Interviewer: What chemical problem does this site on chicken TBC1 domain family member 23 (TBC1D23) pose?

Designer: It is a loop rich in polar groups, set among helices. A binder must compensate for the water it displaces from them. All structures and outcomes here are computed, so experiments could tell a different story.

Interviewer: The target sequence is: QLPADLRAKVWKIALNVVGKGDSLASWDGCLDLPEQSIIHKDCQELIDRLSVPEDEKSVLLLDIESVITFYCKSRNVKYSSCLGWIHLLRPLVHLRLPRSDLYNCFYAIMNKYIPRDCFLKGRPFHLFRLLLQYHEPELCSFLDTKKMTPDSYALNWLGSLFSYYCSTEVTQAIWDGYLQQA

The starting antibody Fv, numbered sequentially along each chain, is: VH: EVQLVQSGAEVKKPGESLKISCKGSGYSFTSYWIGWVRQMPGKGLEWMGIIYPGDSDTRYSPSFQGQVTISADKSITTAYLQWSSLKASDTAMYYCARDYYGSGSLYMDVWGQGTLVTVSS VL: DIVMTQTPLSSPVTLGQPASISCRSSQSLVHSDGNTYLSWLQQRPGQPPRLLIYKISNRFSGVPDRFSGSGAGTDFTLKISRVEAEDVGVYYCMQGTHWPYTFGGGTKVEIK

Predicted complex (target, then binder):
Amino acid sequence: QLPADLRAKVWKIALNVVGKGDSLASWDGCLDLPEQSIIHKDCQELIDRLSVPEDEKSVLLLDIESVITFYCKSRNVKYSSCLGWIHLLRPLVHLRLPRSDLYNCFYAIMNKYIPRDCFLKGRPFHLFRLLLQYHEPELCSFLDTKKMTPDSYALNWLGSLFSYYCSTEVTQAIWDGYLQQA
Amino acid sequence: EVQLVQSGAEVKKPGESLKISCKGSGYSFTSYWIGWVRQMPGKGLEWMGIIYPGDSDTRYSPSFQGQVTISADKSITTAYLQWSSLKASDTAMYYCARDYYGSGSLYMDVWGQGTLVTVSS
Amino acid sequence: DIVMTQTPLSSPVTLGQPASISCRSSQSLVHSDGNTYLSWLQQRPGQPPRLLIYKISNRFSGVPDRFSGSGAGTDFTLKISRVEAEDVGVYYCMQGTHWPYTFGGGTKVEIK
């Protein structure tokens, strides 16, 4: 829906991060979390699927790993592959954002659209359905007609803002509309 | 017009808690960092920390990390500076100021009037 | 942390004469984006600070043209071409290139 060359600018405005600046300036640059090897592996898998020159992959890998690592340190959160963060990052990485913009957009998405309590069996899926009804009642109704329980779809969708089941192009088209919602 | 209006002067005893406020008006509160600056009596200025109210992203100067809490409530366009247990050395003037980091105007262009905090037994 | 050293500590000046304040940083203040985030603040007695100069030499809105900033890298200067009575106060340089942001120690300008 948006022209690809304008998408990055529009998303930064919609996420209200234009004025935020270089968030990683306060970071010591250390990739030293106990779970760092898991973060690295997940980032490598994402990079391996991108159509970029090999010499750009190492820089991009460092950027993505830095974003995840700094987010975990700044929020005191332990990384796990099942959180779906790689799927949230995929549409952003395709915008070719500078590392600071990548982080700021990721932080804003996590804060605004990803509910904190959507992690555990039972309670999180009840809360997820309430939030889905509030934000996207038509999608909630569609899932009901497919007889899909919140448990069966919620972790992947809730954690990835619908990225998990979609190609990058489709996800970006969805986000073009969704991020601009009042 | 753009304004930052701070809460009034405080007189406290060591060990008491305190939360002072900085209310922004006349601009998009969620699009600018708010910083807190301490000025001890007869001394210069010190950065304490900054917050981006749009997503509550918060940064502390190392010397203030763990000493204070910076927060914001975007629904009432207000930033806060909070101590859980005041010390006599916290006696100072405290300023809030607006900073627009992403436009290349990375400098405090609007300042609050200041809140004098006095901590004495 | 970046140390910002201001000289002189006090600058008594005859009304109508120029004043010059120096600020030196312990590291280059050139940001990775090519800008230098060095500003000058004025604090009049009993008042909050106010912004005078940003990015070395740009006057903030409403600041008289008798104030000018210059410098590069680690060495910066604020000049007041003709000091007026209202210019009495303490002047601070501040760097916003490296977190944490840091201030100079201040220079008191007074009329002798």
């Amino acid at each position: 829906q948006l022209p690809a060359d304008l998408r990055a600018k529009v998303w930064k405005i919609a996420l209200n991060v234009v004025g935020k600046g270089d968030s990683l300036a306060s970071w010591d640059g250390c990739l030293d979390l106990p779970e760092q090897s898991i973060i690295h592996k997940d980032c490598q898998e994402l990079i391996d699927r991108l159509s970029v020159p090999e010499d750009e992959k190492s820089v991009l890998l460092l950027d993505i790993e830095s974003v995840i690592t700094f987010y975990c340190k700044s929020r005191n959160v332990k990384y796990s592959s099942c959180l779906g963060w790689i799927h949230l990052l995929r549409p952003l990485v395709h915008l070719r954002l500078p590392r600071s913009d990548l982080y700021n957009c990721f932080y804003a998405i996590m804060n605004k659209y990803i509910p904190r309590d959507c992690f555990l069996k039972g309670r999180p899926f009840h809360l997820f359905r309430l939030l889905l009804q509030y934000h996207e009642p038509e999608l909630c109704s569609f899932l009901d007609t497919k007889k899909m329980t919140p448990d069966s779809y919620a972790l992947n969708w809730l954690g990835s803002l619908f990225s998990y089941y979609c190609s990058t192009e489709v996800t970006q088209a969805i986000w073009d509309g969704y991020l601009q919602q009042a | 017009e753009v304004q930052l209006v701070q809460s009034g002067a405080e007189v406290k005893k060591p060990g008491e808690s305190l939360k002072i406020s900085c209310k922004g008006s006349g601009y998009s509160f969620t699009s600018y960092w708010i910083g807190w600056v301490r000025q001890m009596p007869g001394k210069g200025l010190e950065w304490m920390g900054i917050i981006y109210p749009g997503d509550s992203d918060t940064r502390y100067s190392p010397s203030f990390q763990g000493q204070v809490t910076i927060s914001a409530d975007k629904s009432i366009t207000t930033a806060y500076l909070q101590w859980s247990s005041l010390k006599a050395s916290d006696t100072a003037m405290y300023y809030c100021a607006r900073d627009y980091y992403g436009s290349g105007s990375l400098y405090m262009d609007v300042w609050g009037q200041g809140t004098l905090v006095t901590v004495s037994s | 942390d970046i140390v910002m050293t201001q000289t002189p500590l006090s600058s008594p000046v005859t009304l109508g004469q120029p004043a010059s304040i120096s600020c030196r940083s312990s590291q280059s203040l050139v940001h990775s984006d090519g800008n230098t985030y060095l500003s000058w603040l004025q604090q009049r007695p009993g008042q909050p600070p106010r912004l005078l100069i940003y990015k070395i030499s740009n006057r903030f809105s409403g600041v008289p043209d008798r104030f000018s900033g210059s410098g590069a890298g680690t060495d910066f200067t604020l000049k007041i071409s003709r000091v007026e009575a209202e210019d009495v106060g303490v002047y601070y340089c501040m760097q916003g290139t490296h977190w944490p942001y840091t201030f100079g120690g201040g220079t008191k300008v007074e009329i002798k």

Is a mutant with heavy-chain aspartate 55 to glutamine and tyrosine 100 to leucine likely to gain or lose affinity?

Designer: It probably loses predicted affinity. Neither it nor the starting design settles into a reliable pose, so contacts cannot say why. The start remains the incumbent, our best design so far.

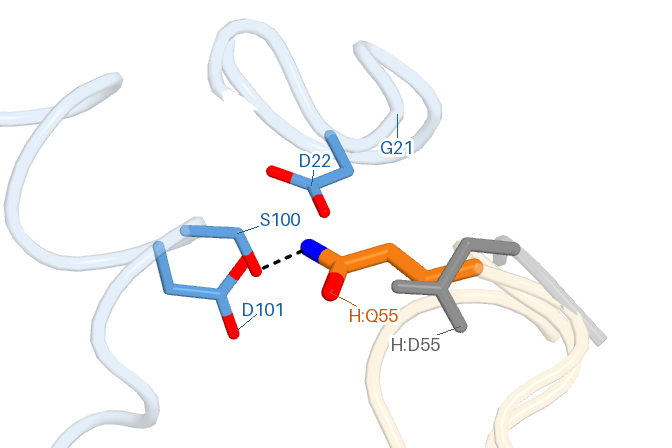
Heavy-chain aspartate 55 to glutamine is overlaid near target Gly21, Asp22, Ser100 and Asp101, with the old side chain gray, the new orange and the target blue. Here and below, any dashes link polar atoms that lie close in one sampled model; some don't hold up in repeat predictions, and the text doesn't count them.

Interviewer: Do heavy-chain glycine 104 to tyrosine and methionine 108 to phenylalanine hurt binding?

Designer: Probably, according to the prediction. Both swaps add aromatic rings to the third heavy-chain loop, but the placement is too uncertain to explain the result. Neither is kept.

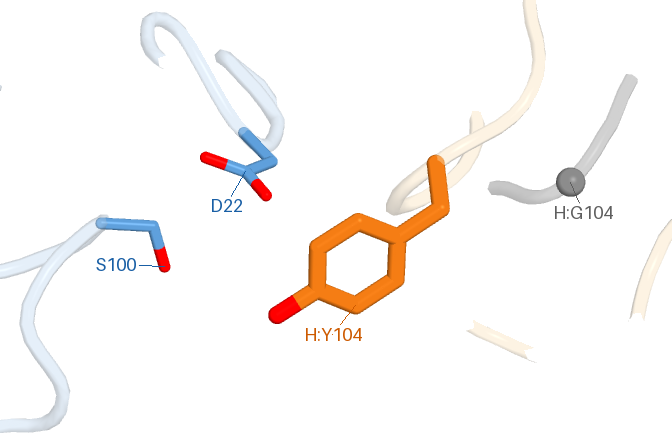
Heavy-chain glycine 104 to tyrosine is overlaid near target Asp22 and Ser100.

Interviewer: With heavy-chain glycine 104 to tyrosine and light-chain tryptophan 99 to phenylalanine, is binding tightened or loosened?

Designer: Seemingly neither, as modelled. One chain's third loop gains a ring and the other's gets a smaller one, still without a dependable pose. The incumbent stays.

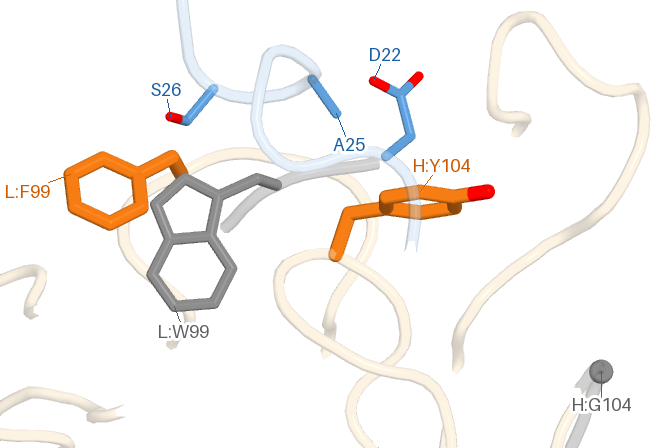
The swaps to light-chain Phe99 and heavy-chain Tyr104 appear with target Asp22, Ala25 and Ser26.

Interviewer: What's the verdict on light-chain glycine 96 to alanine?

Designer: Favourable: predicted binding improves greatly, and this becomes the incumbent. A credible pose emerges, although Ala96 makes no lasting target contact. Alanine restricts backbone motion, so it may steady the third light-chain loop.

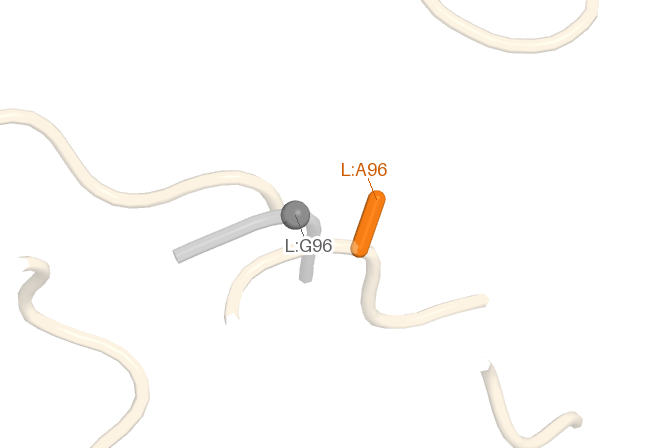
Light-chain glycine 96 to alanine is shown, with no target residue near enough to draw.

Interviewer: Could heavy-chain aspartate 99 to leucine and glycine 104 to tyrosine, with light-chain tryptophan 99 to phenylalanine, cost some grip?

Designer: Yes, the modelled grip loosens, so the incumbent stands. Its light-chain Trp99 rests against target Ser26, while neither heavy-chain position holds a contact. The mutant has no clear pose, and no single swap can be blamed.

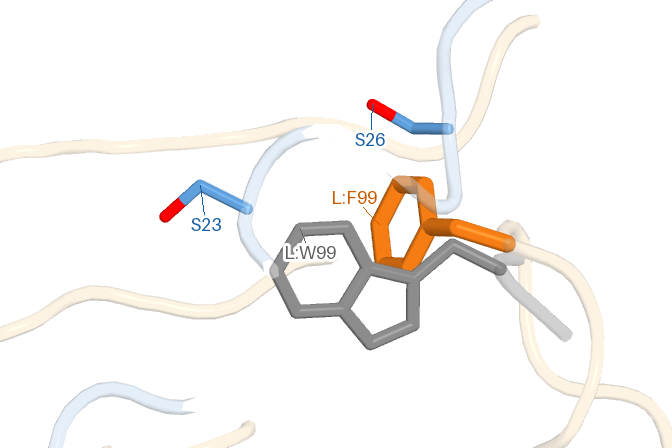
Light-chain tryptophan 99 to phenylalanine appears with target Ser23 and Ser26.

Interviewer: How do you assess heavy-chain glycine 54 to aspartate, glycine 104 to tyrosine and leucine 106 to glycine?

Designer: A large loss of affinity is predicted, and the mutant is dropped. Of these positions, only Gly54, in the second heavy-chain loop, reaches the target beforehand, grazing its Asn16 and Asn111. Afterwards the pose is uncertain, leaving the cause open.

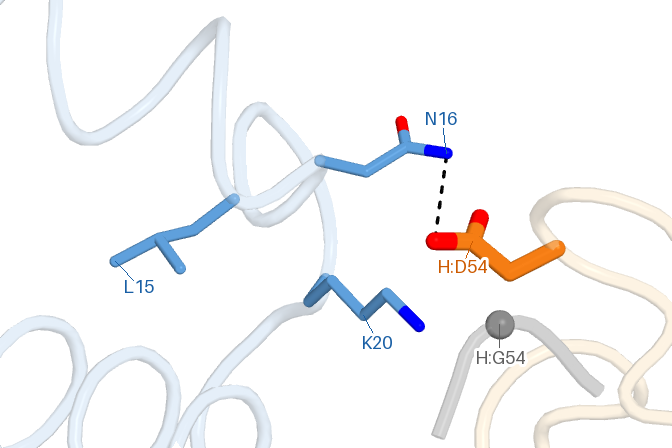
Heavy-chain glycine 54 to aspartate appears with target Leu15, Asn16 and Lys20.

Interviewer: Do just heavy-chain glycine 54 to aspartate and glycine 104 to tyrosine hurt binding?

Designer: Yes, computed binding weakens, and the incumbent holds. Asp54 now lies against target Asn16 and forms a salt bridge with target Lys112, while Tyr104 meets target Asp22. But heavy-chain Tyr52, Tyr100 and Tyr101 lose contacts with target Gly19. That may outweigh the gains, which include a backbone hydrogen bond from heavy-chain Gly102 to the same glycine.

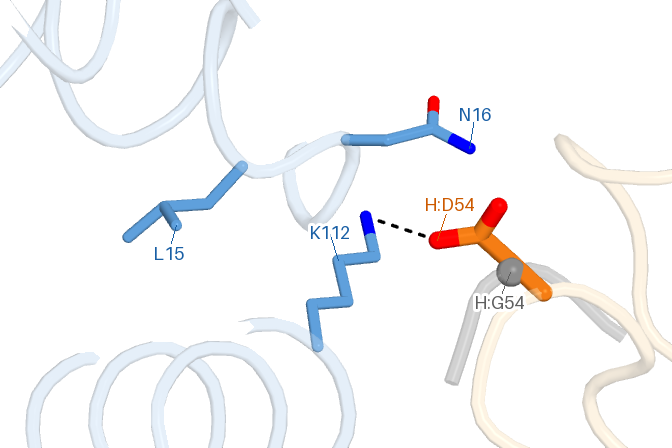
Heavy-chain glycine 54 to aspartate appears with target Leu15, Asn16 and Lys112.

Interviewer: Take heavy-chain glycine 54 to aspartate, serine 56 to glutamate, aspartate 99 to leucine and methionine 108 to phenylalanine, plus light-chain tryptophan 99 to phenylalanine. Tightened or loosened?

Designer: Tightened, by the look of the prediction, and all five enter the incumbent. Where glycine only brushed the target, Asp54 hydrogen-bonds to target Asn16 and pairs its negative charge with target Lys112. Heavy-chain Glu56 skims target Tyr107, heavy-chain Leu99 and Phe108 make no stable contact, and light-chain Phe99 preserves the packing against target Ser26. Heavy-chain Arg59 also gains a hydrogen bond to that serine. Asp54 is a plausible contributor, but it also appears in two losing mutants, so credit belongs to the combination.

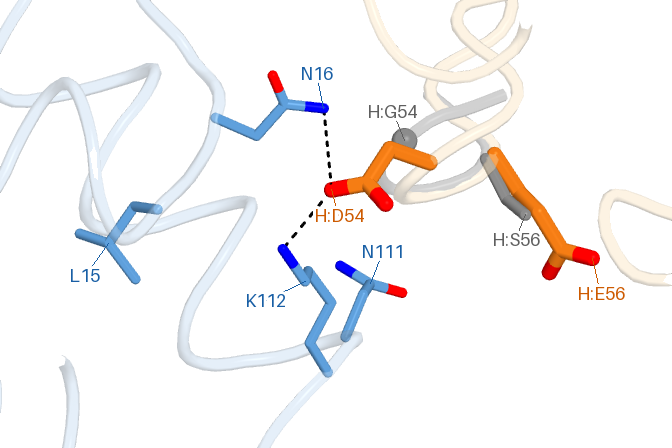
The swaps to heavy-chain Asp54 and Glu56 appear with target Leu15, Asn16, Asn111 and Lys112.

Interviewer: What's the verdict on heavy-chain serine 103 to glutamate, glycine 104 to tyrosine and serine 105 to tyrosine, with light-chain aspartate 33 to glutamate?

Designer: Neutral: predicted binding is about unchanged, so none is kept. These positions hold no target contact before or after. Heavy-chain Thr30 and Tyr101 gain contacts with the target loop, without evident benefit.

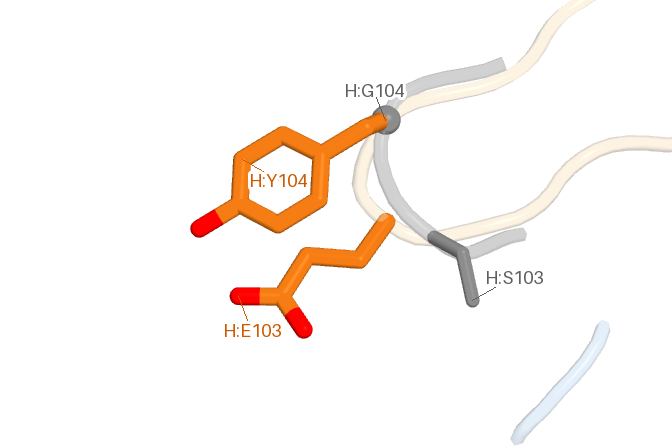
The swaps to heavy-chain Glu103 and Tyr104 are overlaid, with no target residue in range.

Interviewer: Could heavy-chain tyrosine 100 to aspartate and glycine 104 to tyrosine, with light-chain aspartate 33 to glutamate, cost some grip?

Designer: Yes, the grip is expected to loosen, and the incumbent remains. Neither the old nor the new residues engage the target steadily, which suggests an indirect effect. Heavy-chain Asp54 loses its hydrogen bond and packing with target Asn16, and new contacts elsewhere apparently fail to compensate.

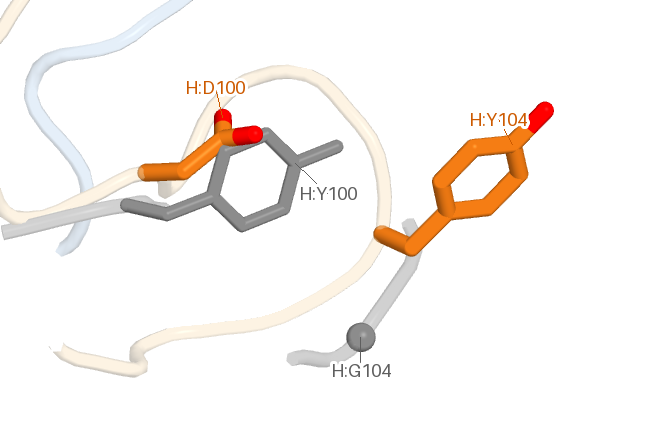
The swaps to heavy-chain Asp100 and Tyr104 are shown, with no target residue nearby.

Interviewer: Is affinity likely to rise or fall with only heavy-chain serine 103 to glutamate and glycine 104 to tyrosine?

Designer: Likely neither; predicted affinity holds, as does the incumbent. Both positions stay off the target. Heavy-chain Tyr101 picks up contacts with target Lys20 and Asp22, again to no clear advantage.

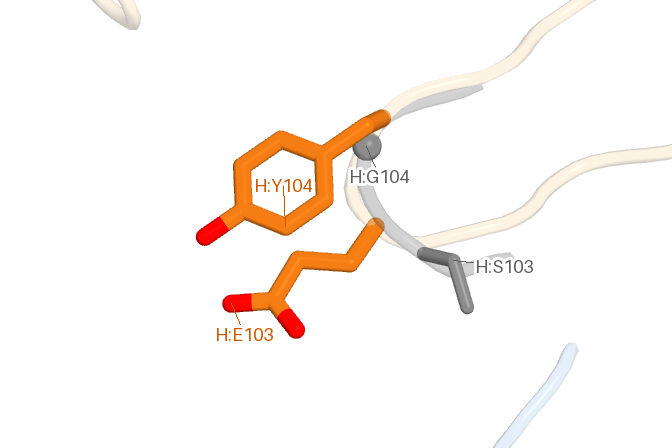
The swaps to heavy-chain Glu103 and Tyr104 are shown, with no target residue close enough to draw.

Interviewer: Do heavy-chain tyrosine 100 to aspartate and leucine 106 to glycine, with light-chain serine 32 to glutamate, hurt binding?

Designer: No, computed binding is essentially unchanged, and the incumbent stays. None of the three has a steady contact beforehand. Now Asp100 grazes target Gly19, and Glu32 sits near the similarly charged target Asp22. Heavy-chain Asp54 and Arg59 lose hydrogen bonds, perhaps offset by new packing from heavy-chain Tyr52 and Asp55.

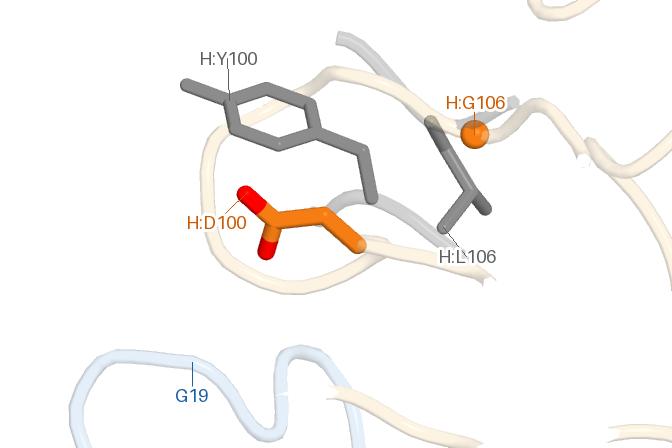
The swaps to heavy-chain Asp100 and Gly106 appear with target Gly19.

Interviewer: With heavy-chain arginine 59 to threonine, is binding tightened or loosened?

Designer: Greatly loosened in the prediction, so arginine stays. From the second heavy-chain loop, it hydrogen-bonds to target Ser26 and the backbone of target Ser23, and leans on target Ser23 and Phe70. Threonine is presumably too short to span them, and the mutant has no trustworthy pose.

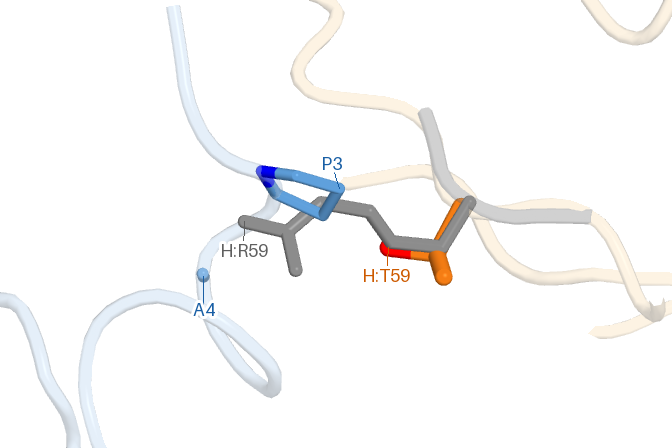
Heavy-chain arginine 59 to threonine is overlaid near target Pro3 and Ala4.

Interviewer: What's the verdict on heavy-chain serine 103 to glutamate, glycine 104 to tyrosine, tyrosine 107 to tryptophan and valine 110 to proline?

Designer: Slightly favourable for predicted binding, and all four are kept. None holds a target contact before or after. Heavy-chain Asp55 gains contacts with target Asn111, and light-chain His31 with target Asp22, while some packing against target Lys112 is lost. The first two swaps are neutral as a pair, so adding Trp107 and Pro110 may help, perhaps by reshaping the third heavy-chain loop.

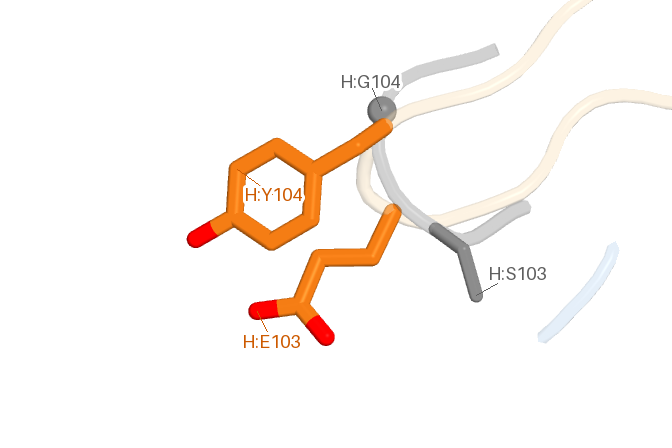
The swaps to heavy-chain Glu103 and Tyr104 are overlaid, with the target out of range.

Interviewer: Which design comes out best overall?

Designer: This latest incumbent, predicted to bind far better than the start, with moderate confidence in its interface: VH: EVQLVQSGAEVKKPGESLKISCKGSGYSFTSYWIGWVRQMPGKGLEWMGIIYPDDEDTRYSPSFQGQVTISADKSITTAYLQWSSLKASDTAMYYCARLYYGEYSLWFDPWGQGTLVTVSS VL: DIVMTQTPLSSPVTLGQPASISCRSSQSLVHSDGNTYLSWLQQRPGQPPRLLIYKISNRFSGVPDRFSGSGAGTDFTLKISRVEAEDVGVYYCMQATHFPYTFGGGTKVEIK

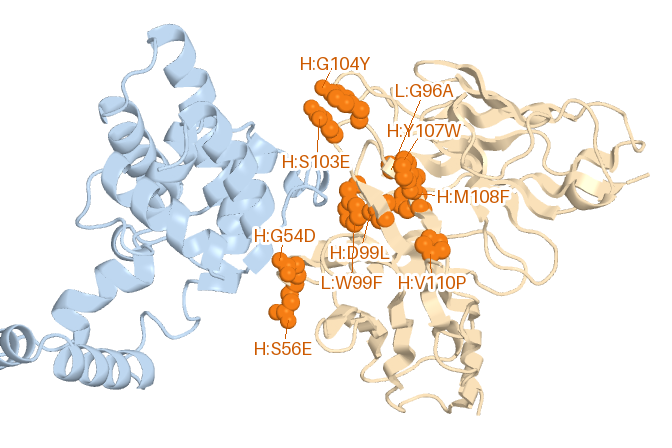
The whole complex shows the target in pale blue and the binder in pale orange, with side chains changed from the start as orange spheres.

Interviewer: So what does this target want from a binder?

Designer: The predictions favour an acidic second heavy-chain loop facing the target's lysines: Asp54 pairs with target Lys112, and Asp55 and Asp57 with target Lys20. Aromatic heavy-chain Trp33, Tyr52 and Tyr101 cover the target loop from Gly19 to Asp22, while heavy-chain Thr30, Ser31 and Asp54 hydrogen-bond to target Asn16. Light-chain His31 and Phe99 meet target Asp22 and Ser26, respectively.

They also favour a long arginine at heavy-chain 59, still resting on target Phe70, and alanine over glycine at light-chain 96, the two choices isolated by single swaps. They argue against shortening that arginine to threonine, and against counting on a new salt bridge or aromatic contact when existing contacts with the target loop are lost along the way.